Minibinder variants against bacterial quinol monooxygenase YgiN

Target, YgiN: MGEVTLSGLLVCRSDEEVAAVEAHLRAHIELTRAEPGCLSFDVVRTEDPWVWRVDERFDGPAAFAAHQQRVAAGEWGAATKTVERRYSVRGL

Starting binder: DDMVLNITNSIDDPELKKLLEEGEKIFEERGDDVPFSELSKKEQKIFEKLLKRLYKRNGYSDEEFKEAFNSGDLNKILTLLRILVRAAFSN

Backbone model:
Amino acid sequence: MGEVTLSGLLVCRSDEEVAAVEAHLRAHIELTRAEPGCLSFDVVRTEDPWVWRVDERFDGPAAFAAHQQRVAAGEWGAATKTVERRYSVRGL
Amino acid sequence: DDMVLNITNSIDDPELKKLLEEGEKIFEERGDDVPFSELSKKEQKIFEKLLKRLYKRNGYSDEEFKEAFNSGDLNKILTLLRILVRAAFSN
């Protein structure tokens, strides 16, 4: 199985959503980078303070699905669920 | 074959957003490993519509969608849809 990649934008629509991303992003990045099968994980603010660029690489669909299960049970998923995502996924 | 799948929960595509939300609720109620055949007819139709919308959004024809859905492995399709639903709301 080849790599799974996800890239795109995380787009906030309110100050509340920006605050939720800012409050939880560092822990989310640290926890994700520690997951088995995470090859890279970057979430970087753009010139627009409401928008982040997201770039993720995982060792395969199993690692990607395991990441999603951890996120669904954790604070990042709950706090940022409403934030608009515009993603391209490859390797599934 | 390395397919690129564009997914969004944007209000700019309200049909897709609604179908993603409906799909999320089904996975929450049924769990990750439910076979397609055990879903109700209504639930099966929601996933058919979701896949159709994703194909259309990604530049595939109605004929390409019908071939994938009618002759594809429905359990693999369901696994794909679960991953895309989760990407739209959390990743």

All structures and effects on binding described here were computed, and none was measured in an experiment.

1. The first candidate put L84F+R86D+N91V into the starting binder, the initial reference. The binder's C-terminal N91 had packed against target L6 and F64 and hydrogen-bonded to H28, E56 and Q68. In helix 4, binder R86 had rested on target Q68, while L84 made only glancing contacts. Computed binding went down sharply. V91 lay against target W76 and Y87 without the E56 and Q68 bonds, D86 stayed on Q68, and F84 found no steady partner. Losing the asparagine amide plausibly hurt, though it was not tested alone.

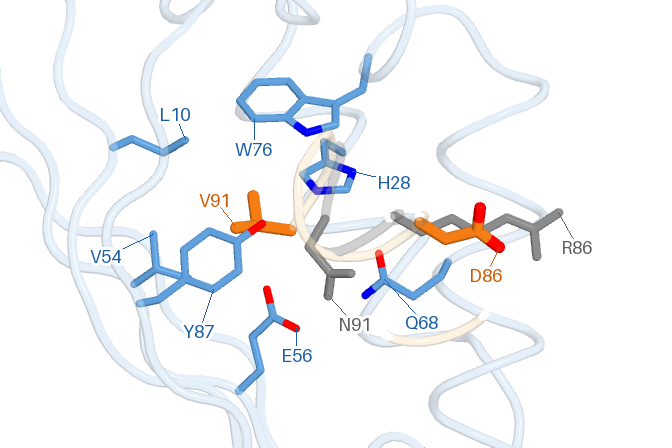
N91V and R86D near target H28, E56, Q68, W76 and Y87, with old side chains gray, new ones orange and target residues blue. In every panel, a dashed line is a polar contact in that particular model; the text goes by what most predictions agree on, which may be fewer bonds.

2. I83Y changed a helix 4 residue that touched target F64 and L92 and bonded to Q68 through its backbone. This candidate scored above the reference and replaced it. The tyrosine kept those contacts and also reached target P61 and A65, suggesting that a broad ring covers this nonpolar patch better than isoleucine does.

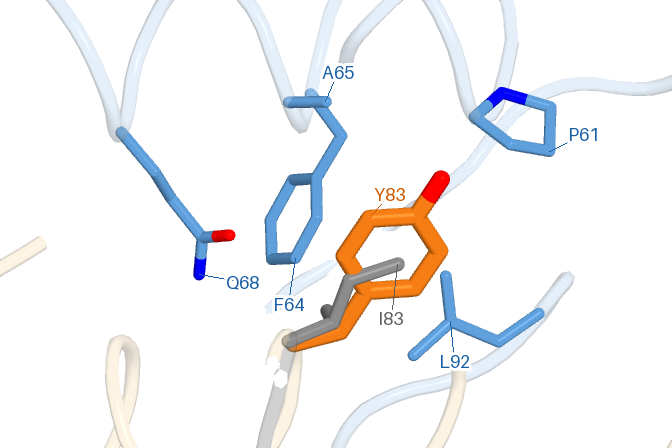
I83Y with target P61, F64, A65, Q68 and L92.

3. Next came V4M+N9F. Binder V4 had leaned on target R90, and N9 had packed against target E84 while hydrogen-bonding to the backbone of V83 and R85. The pair scored far below the reference. The binder's strand slipped along the target's, so that F9 paired with target Y87 and I7 with target V89, while M4 only grazed target L92. The asparagine may help hold the strands in register.

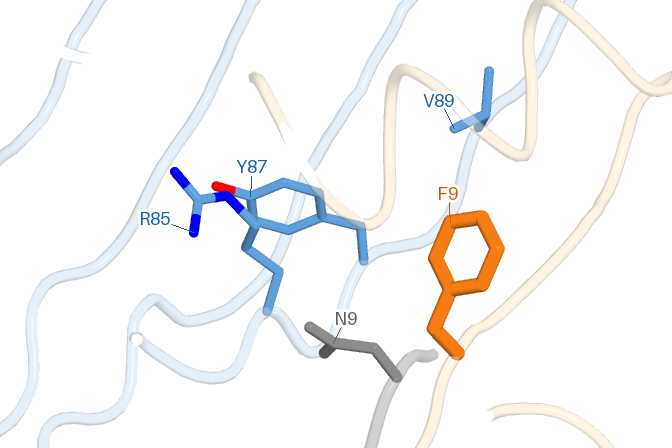
N9F with target R85, Y87 and V89, the old binder overlaid on the new pose.

4. In I7M+S10K+A87Y, binder I7 had paired with and packed against target Y87, S10 had hydrogen-bonded to target E84, and A87 had only brushed the surface. Computed binding dropped steeply. M7 kept the pairing but packed against target V89, K10 bonded to the target's T82 backbone instead of E84, and the new tyrosine met target Q68. Binder N9 lost its backbone pairing with target R85, so the added bulk may have disturbed the fit.

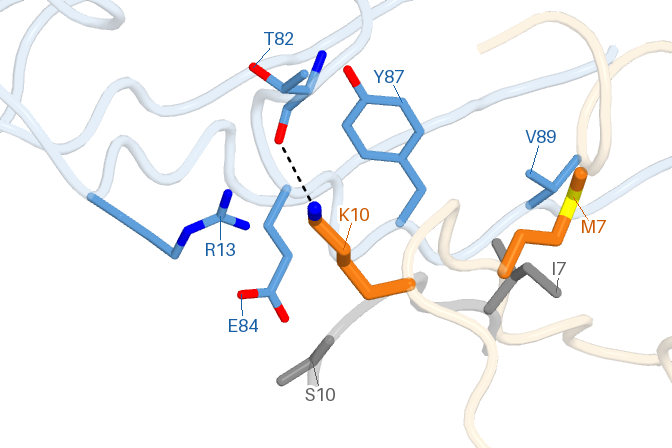
I7M and S10K with target R13, T82, E84, Y87 and V89.

5. R57Y+Y83F combined a helix 2 position lacking steady target contact with removal of the hydroxyl from the ring on target P61, F64, A65 and L92. Computed binding went up, and both mutations were carried forward. F83 kept the same partners, Y57 stayed off the interface, and binder D12 gained a salt bridge to target R13. The hydroxyl appeared dispensable, but the contacts did not reveal which mutation helped.

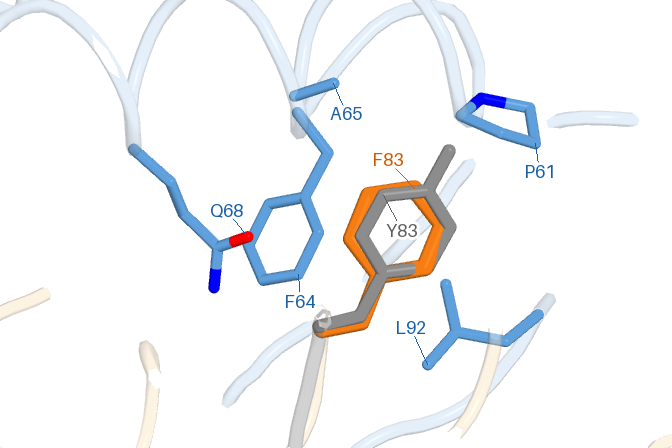
Y83F with target P61, F64, A65, Q68 and L92.

6. N9R+D32E+F89E altered binder N9, bonded to target V83 and R85, along with loop residue D32, bonded to target Q69, and helix 4 residue F89, whose backbone bonded to target R85. The candidate scored far below the reference. It could not be placed reliably on the target, leaving no contacts to explain the loss.

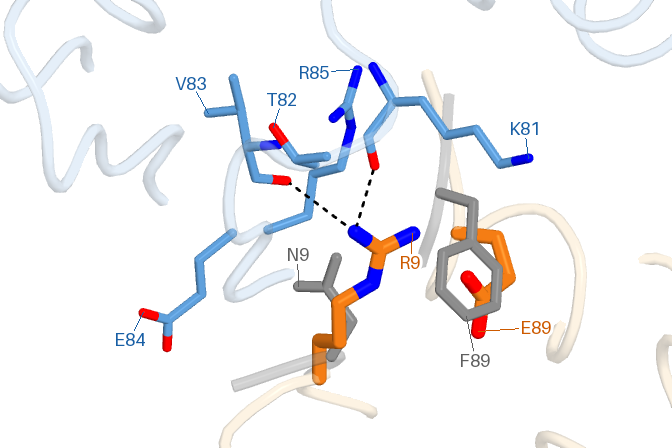
N9R and F89E with target K81 through R85.

7. F89L stood alone, at a binder position whose steady contact was a backbone hydrogen bond to target R85. Computed binding fell a long way. The leucine held no lasting contact, the salt bridges from binder D12 and E24 to target R13 and K81 disappeared, and binder S90 lost its bond to target W76. The phenylalanine may act indirectly, by positioning the end of helix 4.

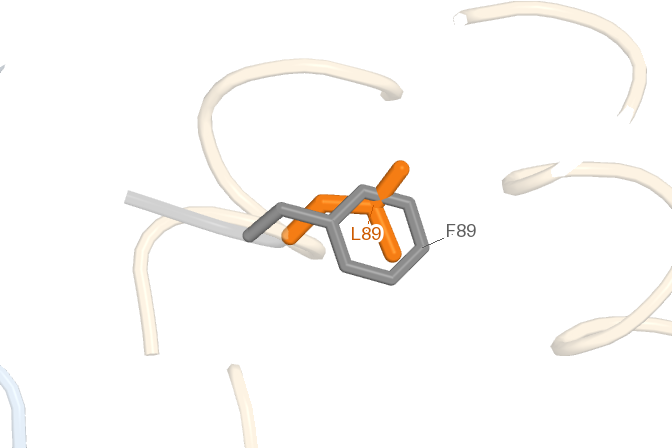
F89L, the old binder overlaid on the new pose, with no target residue near enough to draw.

8. I7H+F83I changed the binder's strand residue on target Y87 and its ring on the patch around target F64. The result was far below the reference. H7 hardly reached Y87, I83 missed target P61, and binder T8 and N9 lost bonds to the target backbone. A more polar residue at 7 probably loosened the strand, adding to the cost of removing the ring.

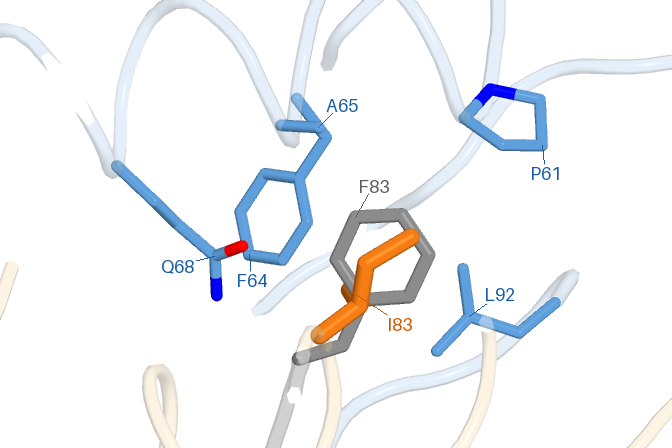
F83I with target P61, F64, A65, Q68 and L92.

9. Before V4E+L5W+R86T, binder V4 had touched target R90, L5 had paired with target V89, and binder R86 had lain against target Q68. Computed binding rose, making this the reference. E4 formed a salt bridge with target R90 and a hydrogen bond to S88, while W5 and T86 kept their predecessors' contacts. The backbone of binder N91 switched from target H28 and H67 to R85 and Y87. The new charge pair is an appealing explanation, although no candidate isolated it.

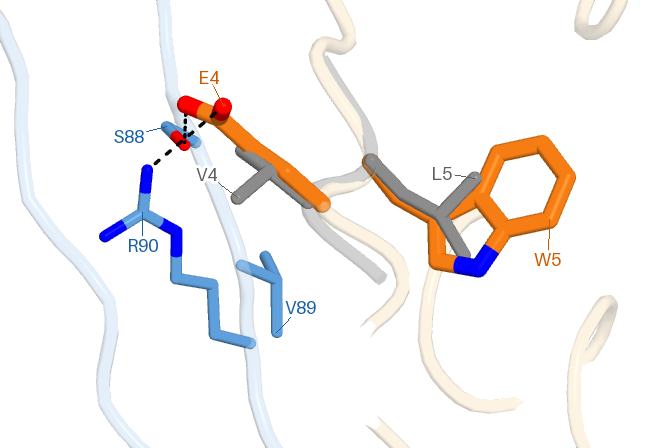
V4E and L5W with target S88, V89 and R90.

10. T8W+S10K+F83I replaced two binder hydroxyl residues, T8 bonded to the target's R85 backbone and S10 to target E84, plus the ring beside target F64. This scored far below the reference. W8 traded its bond for packing against target R86, K10 came near the similarly charged target R13, and I83 lost target P61 and A65. Each could have contributed.

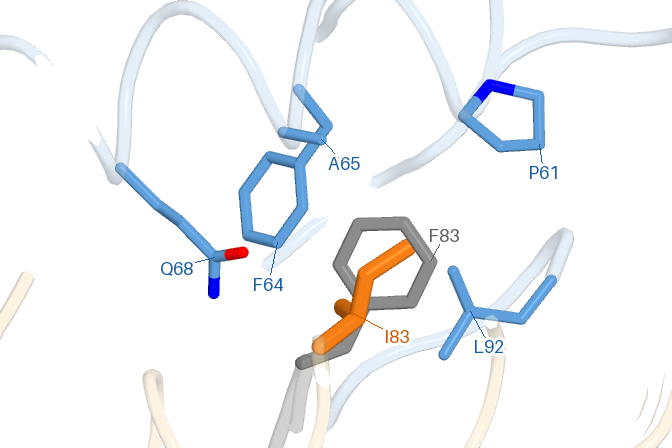
F83I beside target P61, F64, A65, Q68 and L92.

11. T8Y+L84Y+N91D followed. Binder T8 had bonded to target R85, L84 had by now settled against target V89 and L92, and N91 had bonded to target E56 and Q68. Computed binding went down heavily, and no trustworthy pose emerged. An aspartate might be repelled by target E56, but that remains a chemical guess.

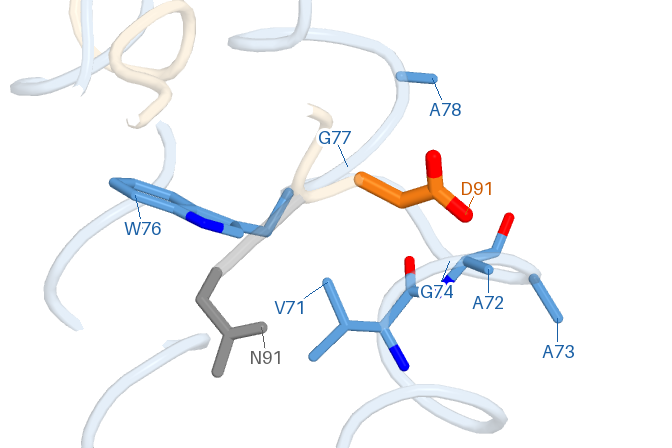
N91D with target V71 to G74 and W76 to A78, the variant overlaid on the earlier design's pose.

12. F83Y+F89E changed the binder's ring on the target F64 patch and its F89, which now only skimmed target G77, K81 and R85. The candidate landed far below the reference. Y83 lost target F64 and Q68, E89 had no stable partner, and the salt bridges to target R13 and K81 broke. Since tyrosine had served at 83 before and F89L had been costly alone, F89E was the likelier cause.

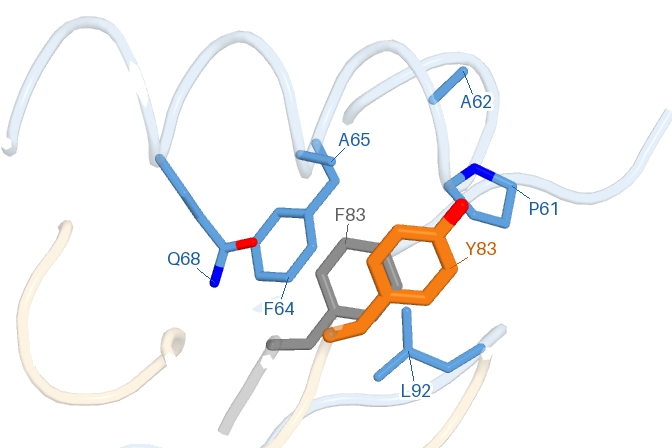
F83Y with target P61, A62, F64, A65, Q68 and L92.

13. With N6S+I7M+L84M, the outgoing binder residues were N6, lightly touching target Y87 and S88, I7 on target Y87, and L84 on target V89 and L92. Computed binding declined sharply. S6 remained marginal and M7 added target F64 and V89, but M84 made only faint contact and the salt bridges to target R13 and K81 were lost. Flexible methionines may fit less precisely, even where they reach more residues.

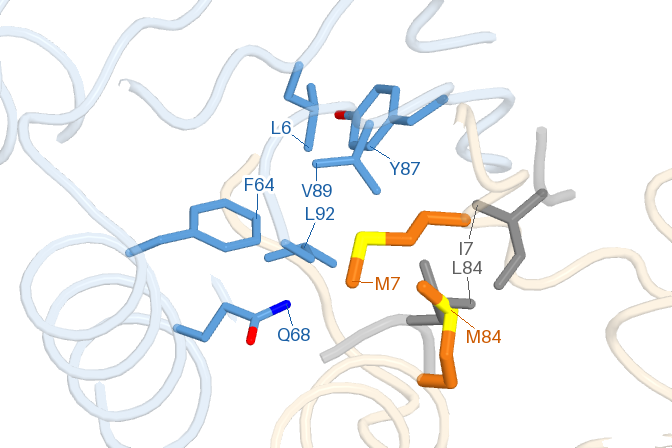
I7M and L84M with target L6, F64, Q68, Y87, V89 and L92.

14. T8Q+N91L exchanged binder T8, bonded to the target's R85 backbone, and N91, seated among target L6, E56, F64 and Q68. It scored far below the reference. Q8 lay against target R86 without the backbone bond, and L91 made only loose contacts. Leucine is close to asparagine in size, so the terminal site probably depends on polarity, though T8Q may share the blame.

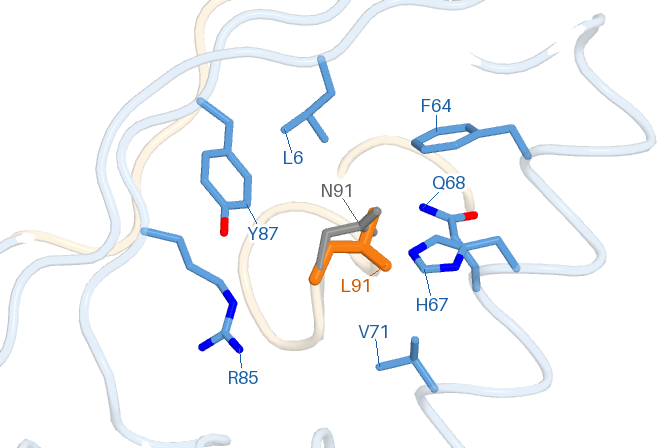
N91L with target L6, F64, H67, Q68, V71, R85 and Y87.

15. F83I+N91S shortened two binder side chains that both touched target F64. Computed binding went down, though less drastically than for the previous candidate. I83 gave up target P61 and A65. S91 kept its backbone bonds to target R85 and Y87 but lost L6, E56, F64 and Q68. Serine perhaps let the terminus stay seated while being too short to do the amide's job.

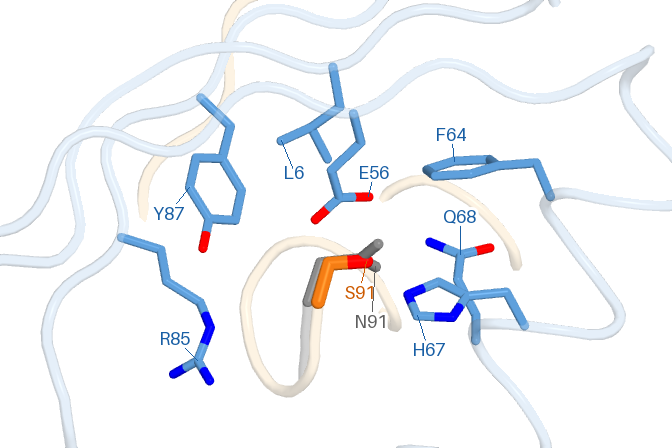
N91S with target L6, E56, F64, H67, Q68, R85 and Y87.

16. N9L changed only the binder loop residue that packed against target E84 and bonded to the V83 and R85 backbone. The drop in computed binding was large. L9 merely grazed target R85, and neighbouring binder T8 lost its bond as well. Leucine's side chain cannot form hydrogen bonds, which likely freed this end of the strand.

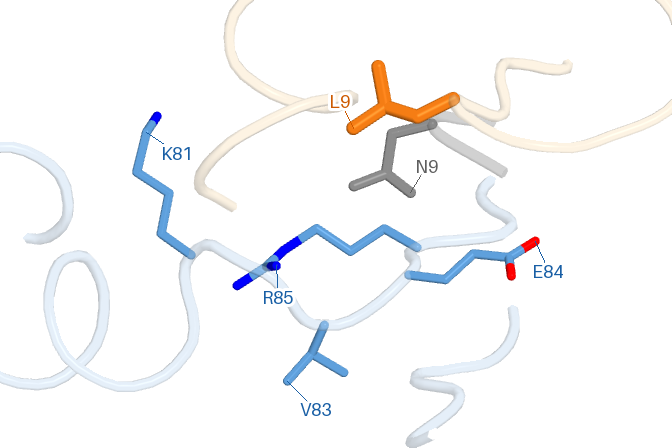
N9L with target K81, V83, E84 and R85.

17. N9I put a beta-branched residue in place of the same asparagine beside target V83, E84 and R85. It too scored far below the reference. The backbone of I9 paired with target Y87 instead of R85, and binder E4 and T8 lost hydrogen bonds. As with phenylalanine and leucine, a nonpolar side chain seemed unable to preserve the original pairing.

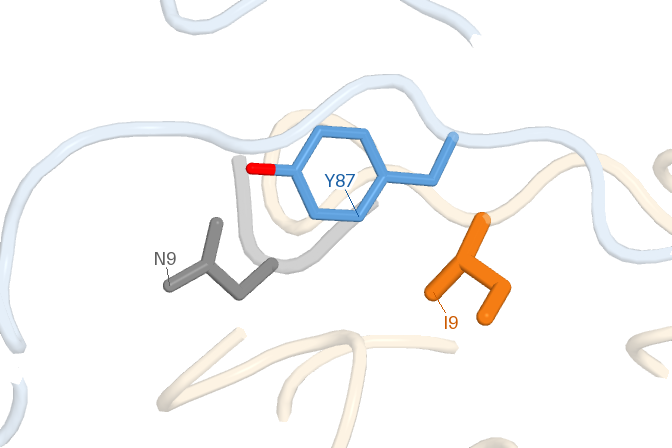
N9I with target Y87, the old binder overlaid on the new pose.

18. N70F altered a residue in binder helix 3 with no regular target contact. Computed binding was essentially unchanged, and the mutation was not kept. F70 also stayed clear of the target, which presumably explains the indifference.

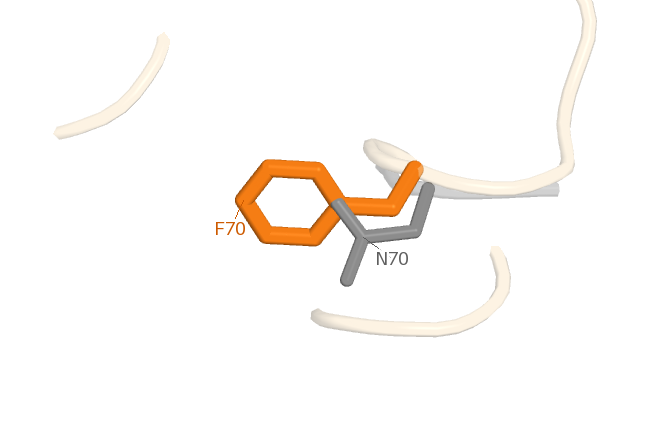
N70F, with no target residue near enough to draw.

19. T8R+R82M replaced binder T8, bonded to the target's R85 backbone, and helix 4 residue R82, which scarcely reached target Q68. The candidate came in far below the reference. R8 gained a salt bridge to target E84 but lost the backbone bond and sat near target R13 and R86, while M82 stayed peripheral. Tryptophan and glutamine had also lost that bond, making it a likely cause, perhaps compounded here by charge repulsion.

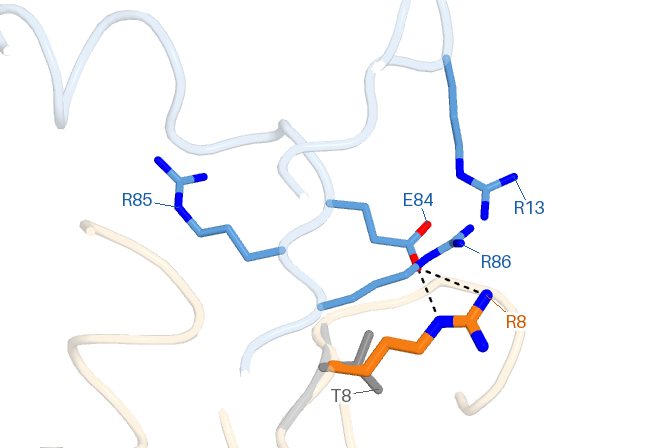
T8R with target R13, E84, R85 and R86.

The best design overall was candidate 9, which carried V4E+L5W+R57Y+I83F+R86T relative to the start. It scored far above the starting binder, and its interface was predicted with confidence.

Final binder: DDMEWNITNSIDDPELKKLLEEGEKIFEERGDDVPFSELSKKEQKIFEKLLKRLYKYNGYSDEEFKEAFNSGDLNKILTLLRFLVTAAFSN

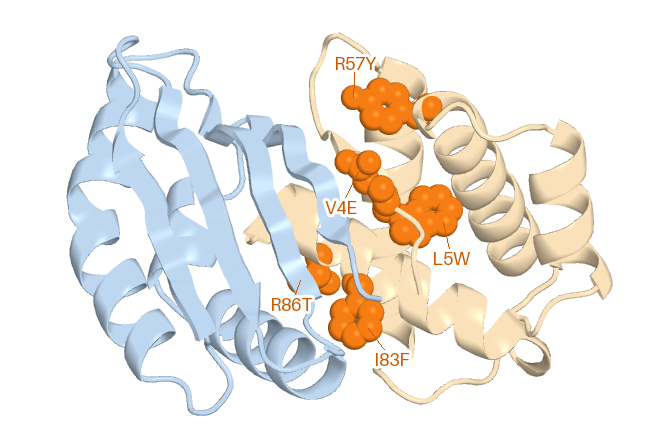
The final complex, with the target pale blue, the binder pale orange and side chains that differ from the start as orange spheres.

The predictions favor a binder strand held in register with the target's, pairing binder positions 5, 7 and 9 with target V89, Y87 and R85. Asparagine at binder 9 has the firmest support, since its amide can bond to the target backbone and both single nonpolar replacements were very costly. Isoleucine at 7, threonine at 8 and serine at 10 also appear preferred, though they were changed only in combinations. Around the strand, acidic binder residues at 4, 12 and 24 complement target R90, R13 and K81.

On binder helix 4, the predictions favor an aromatic ring at 83 over target P61, F64, A65 and L92, with leucines at 80 and 84 beside target L92. They also favor keeping phenylalanine at binder 89, despite its scant direct contact, and a terminal asparagine at 91 that reaches target E56 and Q68.

For predicted binding, the things to avoid are nonpolar residues at binder 9, loss of the ring at 83 or 89 and, on evidence from combined mutations, larger residues at 8, lysine at 10, and nonpolar or acidic residues at 91.